Engineer: The target is NADH dehydrogenase [ubiquinone] 1 alpha subcomplex assembly factor 3, from the unclassified SAR116 cluster.

Target sequence: MSRPTTDDHNPLVSVQEFPTDSQLQVVNSYGGGGFRIAKQSVTGSQFVLPRQTAEWPPRTEADIDIDDILMRLTETGTDLLVLGVGERPQSNLPHLAAALRDKGIKLEVMSTSAACRTWNVLLTEGRAVAAGLLAVD

Starting minibinder: MPELTYDPERDVVRGPDGEPFAMVLDAGDHYEVQVALESKNILLFYAAKNEAAMIAAMREAYEEANR

The two are predicted to dock like this:
Amino acid sequence: MSRPTTDDHNPLVSVQEFPTDSQLQVVNSYGGGGFRIAKQSVTGSQFVLPRQTAEWPPRTEADIDIDDILMRLTETGTDLLVLGVGERPQSNLPHLAAALRDKGIKLEVMSTSAACRTWNVLLTEGRAVAAGLLAVD
Amino acid sequence: MPELTYDPERDVVRGPDGEPFAMVLDAGDHYEVQVALESKNILLFYAAKNEAAMIAAMREAYEEANR
């Protein structure tokens, strides 16, 4: 991966740049019950693939539907699901983790804010990743 | 003189208008300030955990967000 471009003698701040293209579903911002993704403002939770974003019904961690996630990931080639579950995870979602493991898919559960940041990096690395992002205010 | 604020409740940096323009990760031993603007590459600014470094990272991120 790219290294910080200011790693010589600037101790205060280092910077790293990740190339993108116009079709990657980069999360630009979140909050207010929605997101800005790939130049579009969207309301509510979103399920994000590298080049496609779709509305996602869950509003809370408890509302997450395992079968729906498995359906959305079918034939996508995904090997990692990043799940942003609001302000903080309430559990590690062991039933979802087990179902995904049976499909060869790793699960990483974190806050929505962390998921958005993590998603953007993984996306630019060309990883076979998907994200489920619960909206936050 | 732009007033920039770090909002740790939402993990964002807000500009003078109160709107977020960058996302923040507290990585334990440093901060990462991420700018993911629509028509630009993603920029990640790494800052040591001290006030001067964080102010510098927020300012550099703001300059990129508004260039």

Analyst: All structures and binding effects here are computed, not measured.

Engineer: The binder's strand residue Ala48 grazes target Leu12. Would arginine in its place leave predicted binding unaffected?

Analyst: Yes, essentially unaffected. Arginine also only skims Leu12, so its length and charge seem to find no partner. Ala48 stays.

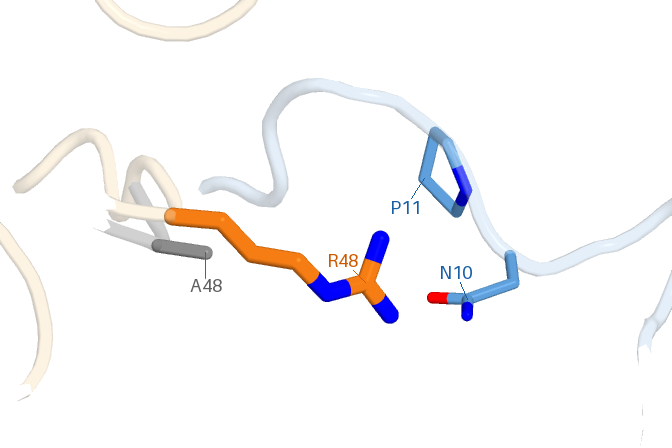
Arginine in place of Ala48 near target Asn10 and Pro11, with the old side chain gray, the new one orange and target residues blue. In every panel, a dashed line is a polar contact in that particular model; the discussion ignores those that don't recur across predictions.

Engineer: Binder Asp11 hydrogen-bonds to target Ser113 and, through its backbone, to Tyr30. Would threonine there tighten or loosen the modelled grip?

Analyst: Loosen it, by the prediction, so Asp11 stays. No reliable pose emerges, but the site may want an acidic side chain, with target Arg117 nearby.

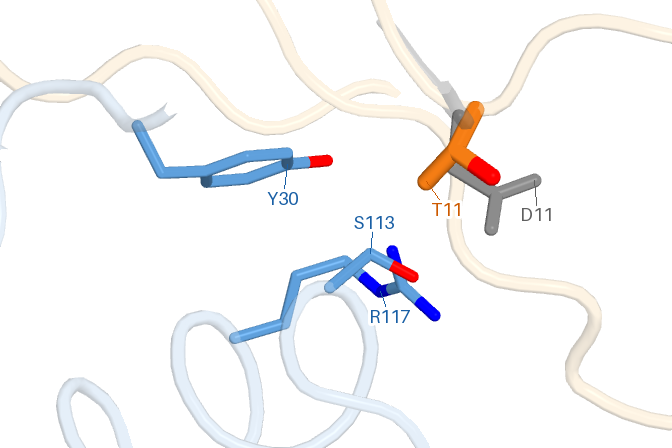
Threonine in place of Asp11, overlaid on the earlier pose, with target Tyr30, Ser113 and Arg117.

Engineer: Glu60, on the binder's helix, rests against target Val13. Would glutamine be a step backward?

Analyst: No, the prediction is more like standing still. Glutamine keeps that contact, which probably needs no charge. The working design is unchanged.

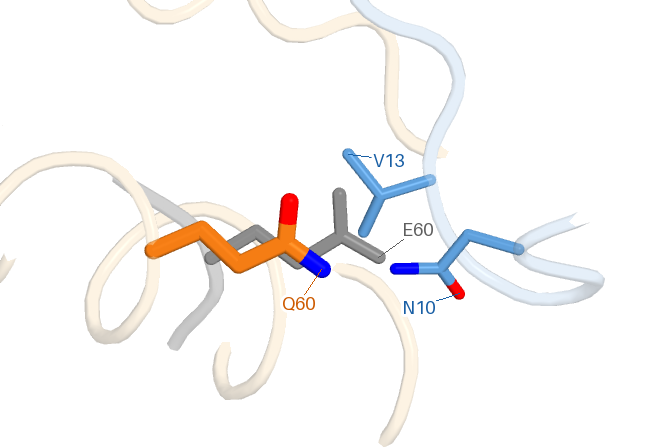
Glutamine in place of Glu60, with target Asn10 and Val13.

Engineer: The binder's strand residue Gln34 hydrogen-bonds to target Asn120 and the backbone of Arg117. Is an alanine variant worth synthesizing for tighter binding?

Analyst: No, it is predicted to bind worse and is set aside. Its pose is uncertain, though a methyl group is presumably too short to reach that target helix.

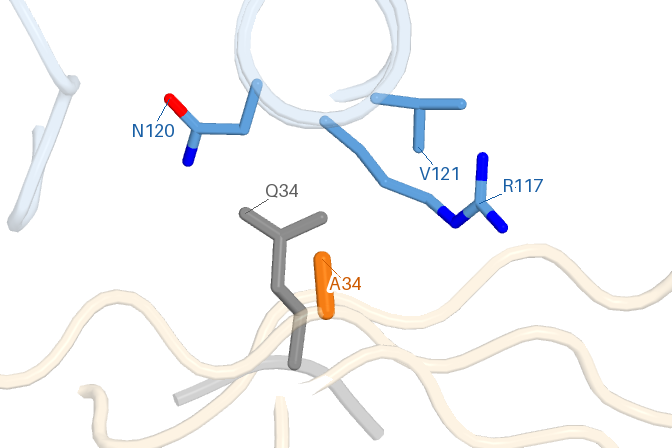
Alanine in place of Gln34, with target Arg117, Asn120 and Val121.

Engineer: Binder Leu37 brushes target Asn28, while Glu38 forms a salt bridge with target Arg36 and touches Lys39. Say whether asparagine at both positions raises predicted binding.

Analyst: It doesn't; predicted binding is flat, and neither is kept. Both asparagines graze target Lys39, and Asn37 also Glu17. The salt bridge disappears, so it may be dispensable.

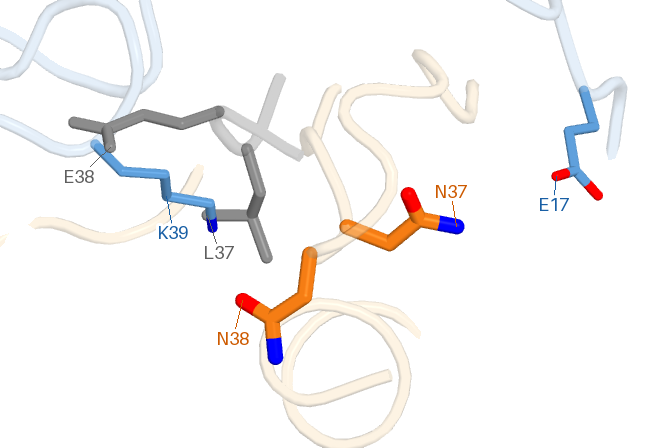
Asparagines in place of Leu37 and Glu38, with the old binder overlaid on the new pose, near target Glu17 and Lys39.

Engineer: Back to binder Gln34, with its bonds to target Arg117 and Asn120. Is it true that glutamate would make no difference?

Analyst: Yes, computed binding hardly moves, and Gln34 stays. Glutamate loses both hydrogen bonds but still lies against Asn120. Taken with alanine, this suggests that filling the space matters more than those particular bonds.

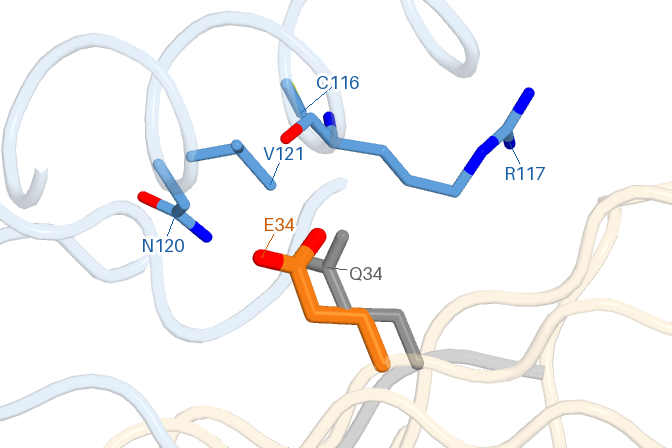
Glutamate in place of Gln34, with target Cys116, Arg117, Asn120 and Val121.

Engineer: Ala36, on the same binder strand, makes a backbone hydrogen bond to target Asn28. Does glutamate there strengthen or weaken the predicted hold?

Analyst: It weakens it in the model, so Ala36 remains. There is no dependable pose to inspect; a larger, charged group may fit poorly so close to the target's strand.

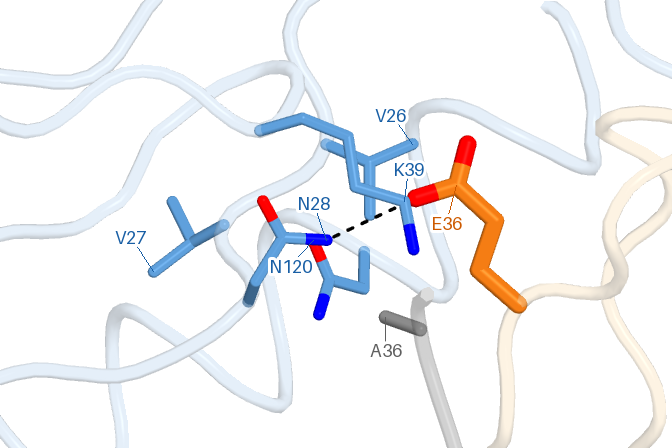
Glutamate in place of Ala36, with target Val26, Val27, Asn28 and Lys39.

Engineer: Binder Leu25 leans on target Arg117, and Phe45 covers target Val13 and Val15. Would phenylalanine in place of Leu25, with proline in place of Phe45, be a setback?

Analyst: Yes, predicted binding worsens, and both are dropped. The pose is unresolved. Proline lacks a backbone NH and could distort the strand that pairs with the target, but either replacement might be responsible.

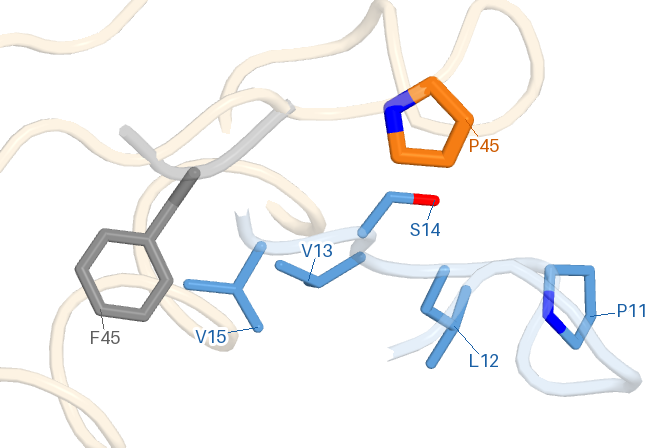
Proline in place of Phe45, overlaid on the earlier pose, along target Pro11 to Val15.

Engineer: The binder's loop residue Pro20 has no lasting target contact, and Leu37 just brushes target Asn28. Is a variant with glutamine at 20 and phenylalanine at 37 worth making?

Analyst: Yes, the predicted gain is large, and it becomes the working design. Gln20 meets target Ser29 and hydrogen-bonds to the backbone of Tyr30, while Phe37 only grazes Asn28. Binder Met23 gains contact with target Val27, and Ala48 pairs its backbone with target Leu12. Glutamine's reach and polar tip offer a plausible explanation, though neither replacement is tested alone.

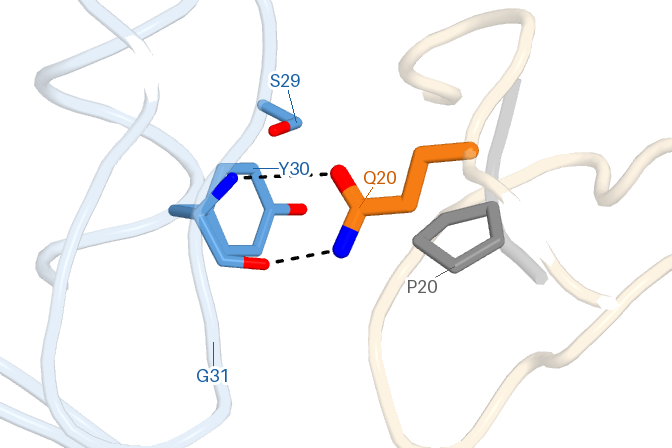
Glutamine in place of Pro20, with target Ser29, Tyr30 and Gly31.

Engineer: Say whether glutamate in place of binder Asp11, which bonds to target Tyr30 and Ser113, raises computed binding.

Analyst: It does, in the prediction, and it joins the working design. Glu11 keeps both hydrogen bonds and adds a salt bridge to target Arg117. The extra methylene probably brings the acid within reach, whereas threonine offers neither length nor charge.

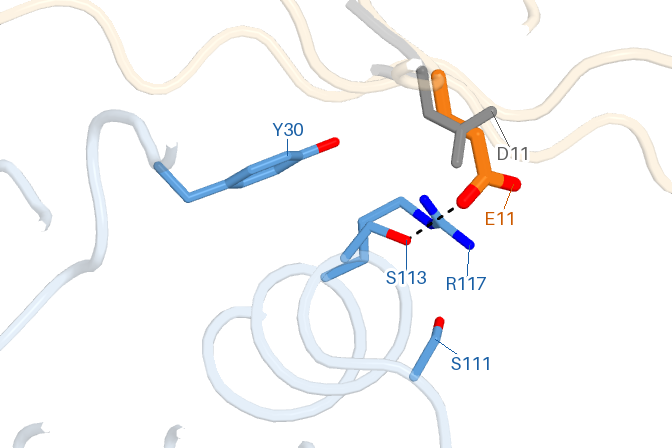
Glutamate in place of Asp11, with target Tyr30, Ser113 and Arg117.

Engineer: Binder Glu38 pairs with target Arg36, and Leu43 lies against target Glu17. Would lysine at 38 and aspartate at 43 leave binding unaffected?

Analyst: No, predicted binding drops sharply, and neither is kept. Lys38 puts a positive charge beside Arg36. The binder's strand slips, so Asp43 pairs with the backbone of target Phe18 and meets Val26, while binder Asn41 loses target Glu17. Charge repulsion and an acid on a greasy surface could both contribute.

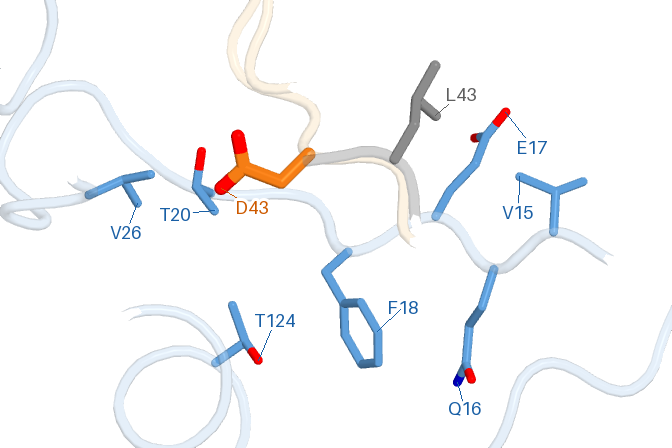
Aspartate in place of Leu43, with target Glu17, Phe18 and Val26.

Engineer: Binder Met23 spans target Val27 through Tyr30, plus Arg117. Asn41 hydrogen-bonds to target Glu17 and the backbone of Thr20. Would leucine at 23 and isoleucine at 41 tighten or loosen the grip?

Analyst: Loosen it greatly, the model says, so both are discarded. The pose shifts. Leu23 retains only target Tyr30 and Arg117, and Ile41 takes over the backbone pairing with target Phe18 from binder Ile42. Binder Glu11 and Ala36 lose backbone bonds too. Methionine's reach, asparagine's polarity or both may be missed.

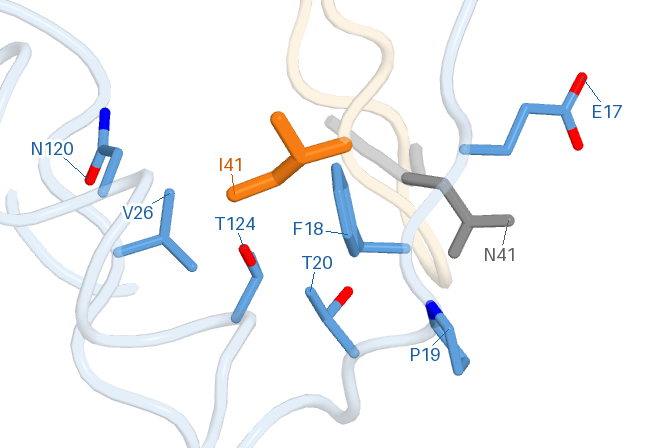
Isoleucine in place of Asn41, with target Phe18, Thr20, Val26 and Thr124.

Engineer: Binder Val12 touches target Tyr30. Leu44 pairs its backbone with target Gln16 and rests on Phe18. Would alanine at 12 and arginine at 44 be a step backward?

Analyst: Yes, a large predicted one, and the working design stands. Ala12 scarcely reaches Tyr30. Arg44 keeps the backbone pairing but lies against target Phe18 and Val121, while binder Ala48 loses target Leu12. Lost packing and a charge on a nonpolar patch are both candidates, and this variant cannot separate them.

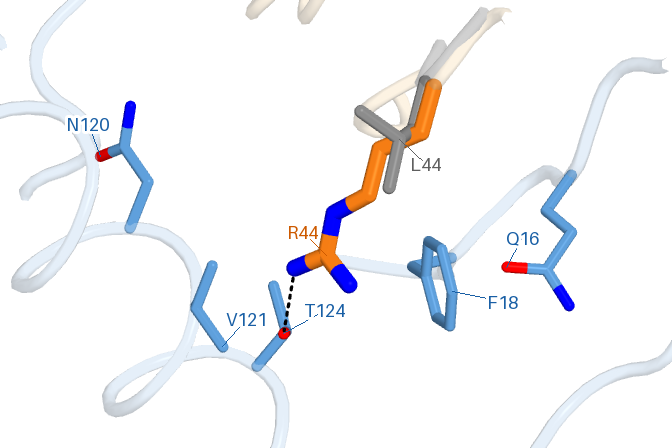
Arginine in place of Leu44, with target Gln16, Phe18 and Val121.

Engineer: The binder's loop residue Ser39 hydrogen-bonds to target Lys39, and its helix residue Ala53 touches target Leu12. Is tyrosine at 39 with methionine at 53 worth synthesizing?

Analyst: No, it is expected to bind worse and is not kept. Tyr39 lies against the lysine without the hydrogen bond, and Met53 still touches Leu12. The lost bond may matter, but the contacts explain little more.

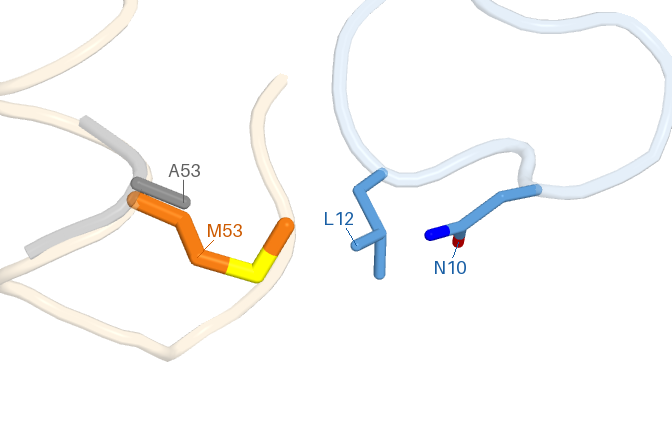
Methionine in place of Ala53, with target Asn10 and Leu12.

Engineer: Binder Lys40, in a loop, skims target Thr20, and Leu44 sits at target Gln16 and Phe18. Say whether leucine at 40 with arginine at 44 raises predicted binding.

Analyst: It does, by a wide predicted margin, and this becomes the working design. Leu40 makes no consistent contact. Arg44 now touches target Val15 and forms a salt bridge with Glu17. The binder's strand has slid by one residue, so Leu43 pairs with target Phe18 and Phe45 with Gln16.

Neighboring strand residues point opposite ways, so the slide plausibly turns arginine toward an acid and gives the nonpolar patch to Phe45. Since Arg44 also appears in a much poorer variant, its value seems to depend on context, and it cannot take sole credit.

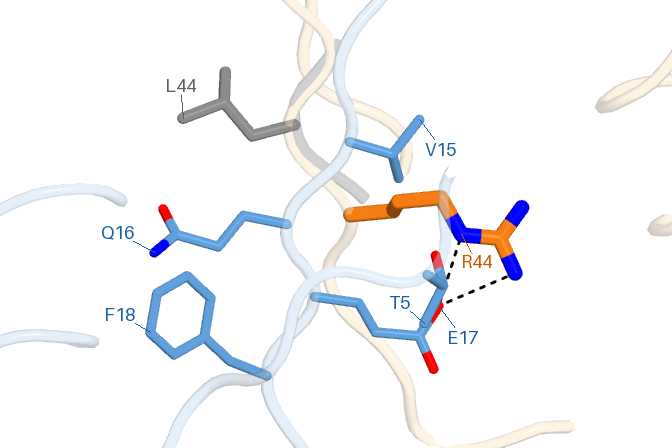
Arginine in place of Leu44, with target Val15, Gln16, Glu17 and Phe18.

Engineer: Binder Ala47 pairs its backbone with target Ser14. Is it true that isoleucine would leave binding unaffected?

Analyst: Yes, the prediction is about level, so Ala47 stays. The pairing persists, and the larger side chain apparently adds nothing.

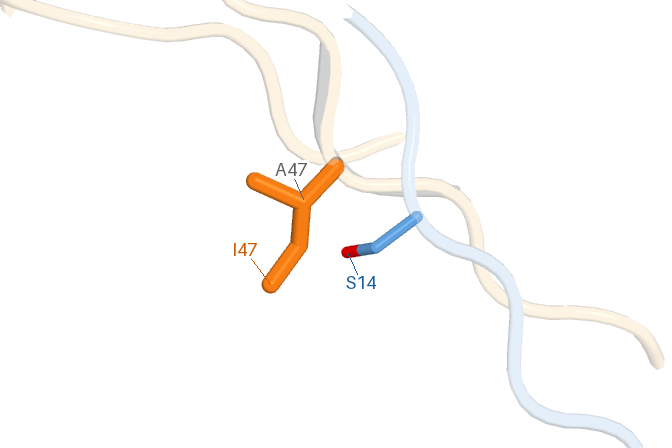
Isoleucine in place of Ala47, with target Ser14.

Engineer: Which design comes out best overall?

Analyst: The one carrying Glu11, Gln20, Phe37, Leu40 and Arg44. It is predicted to bind far better than the start, with a confidently modelled interface.

Its sequence: MPELTYDPEREVVRGPDGEQFAMVLDAGDHYEVQVAFESLNILRFYAAKNEAAMIAAMREAYEEANR

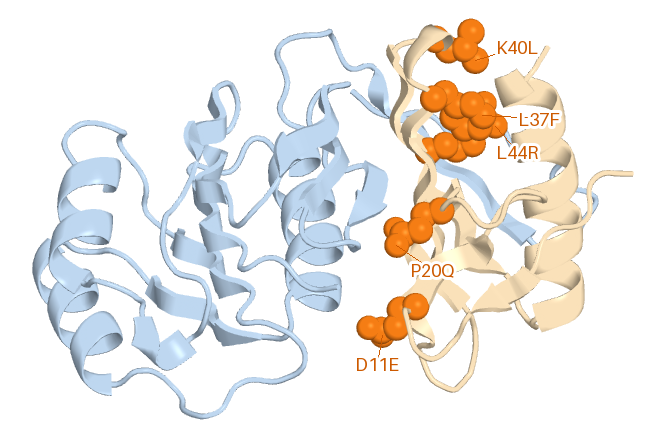
The final complex, with the target pale blue, the binder pale orange and side chains that differ from the start as orange spheres.

Engineer: What does this target want from a binder?

Analyst: The predictions favor a binder strand, residues 41 to 49, paired with the target's backbone from Leu12 to Thr20. Along it, nonpolar Leu43 and Phe45 cover target Val26, Phe18 and Val121, while Arg44 faces target Glu17.

Around target Tyr30 and Arg117, they favor a long acid at binder position 11, hydrogen bonding from Arg10 and Gln20, and nonpolar contact from Val12, Met23 and Leu25. Binder position 34 seems to need glutamine's size, and 36 does better with alanine than glutamate. The replacements tried at 47, 48 and 60 make little predicted difference.

Avoid threonine at 11 and alanine at 34. On weaker evidence, from paired replacements, avoid proline in the pairing strand, positive charge beside target Arg36, and charges facing the Phe18 and Val26 patch. Check how the strands line up before choosing a side chain, because a one-residue slide changes what it meets.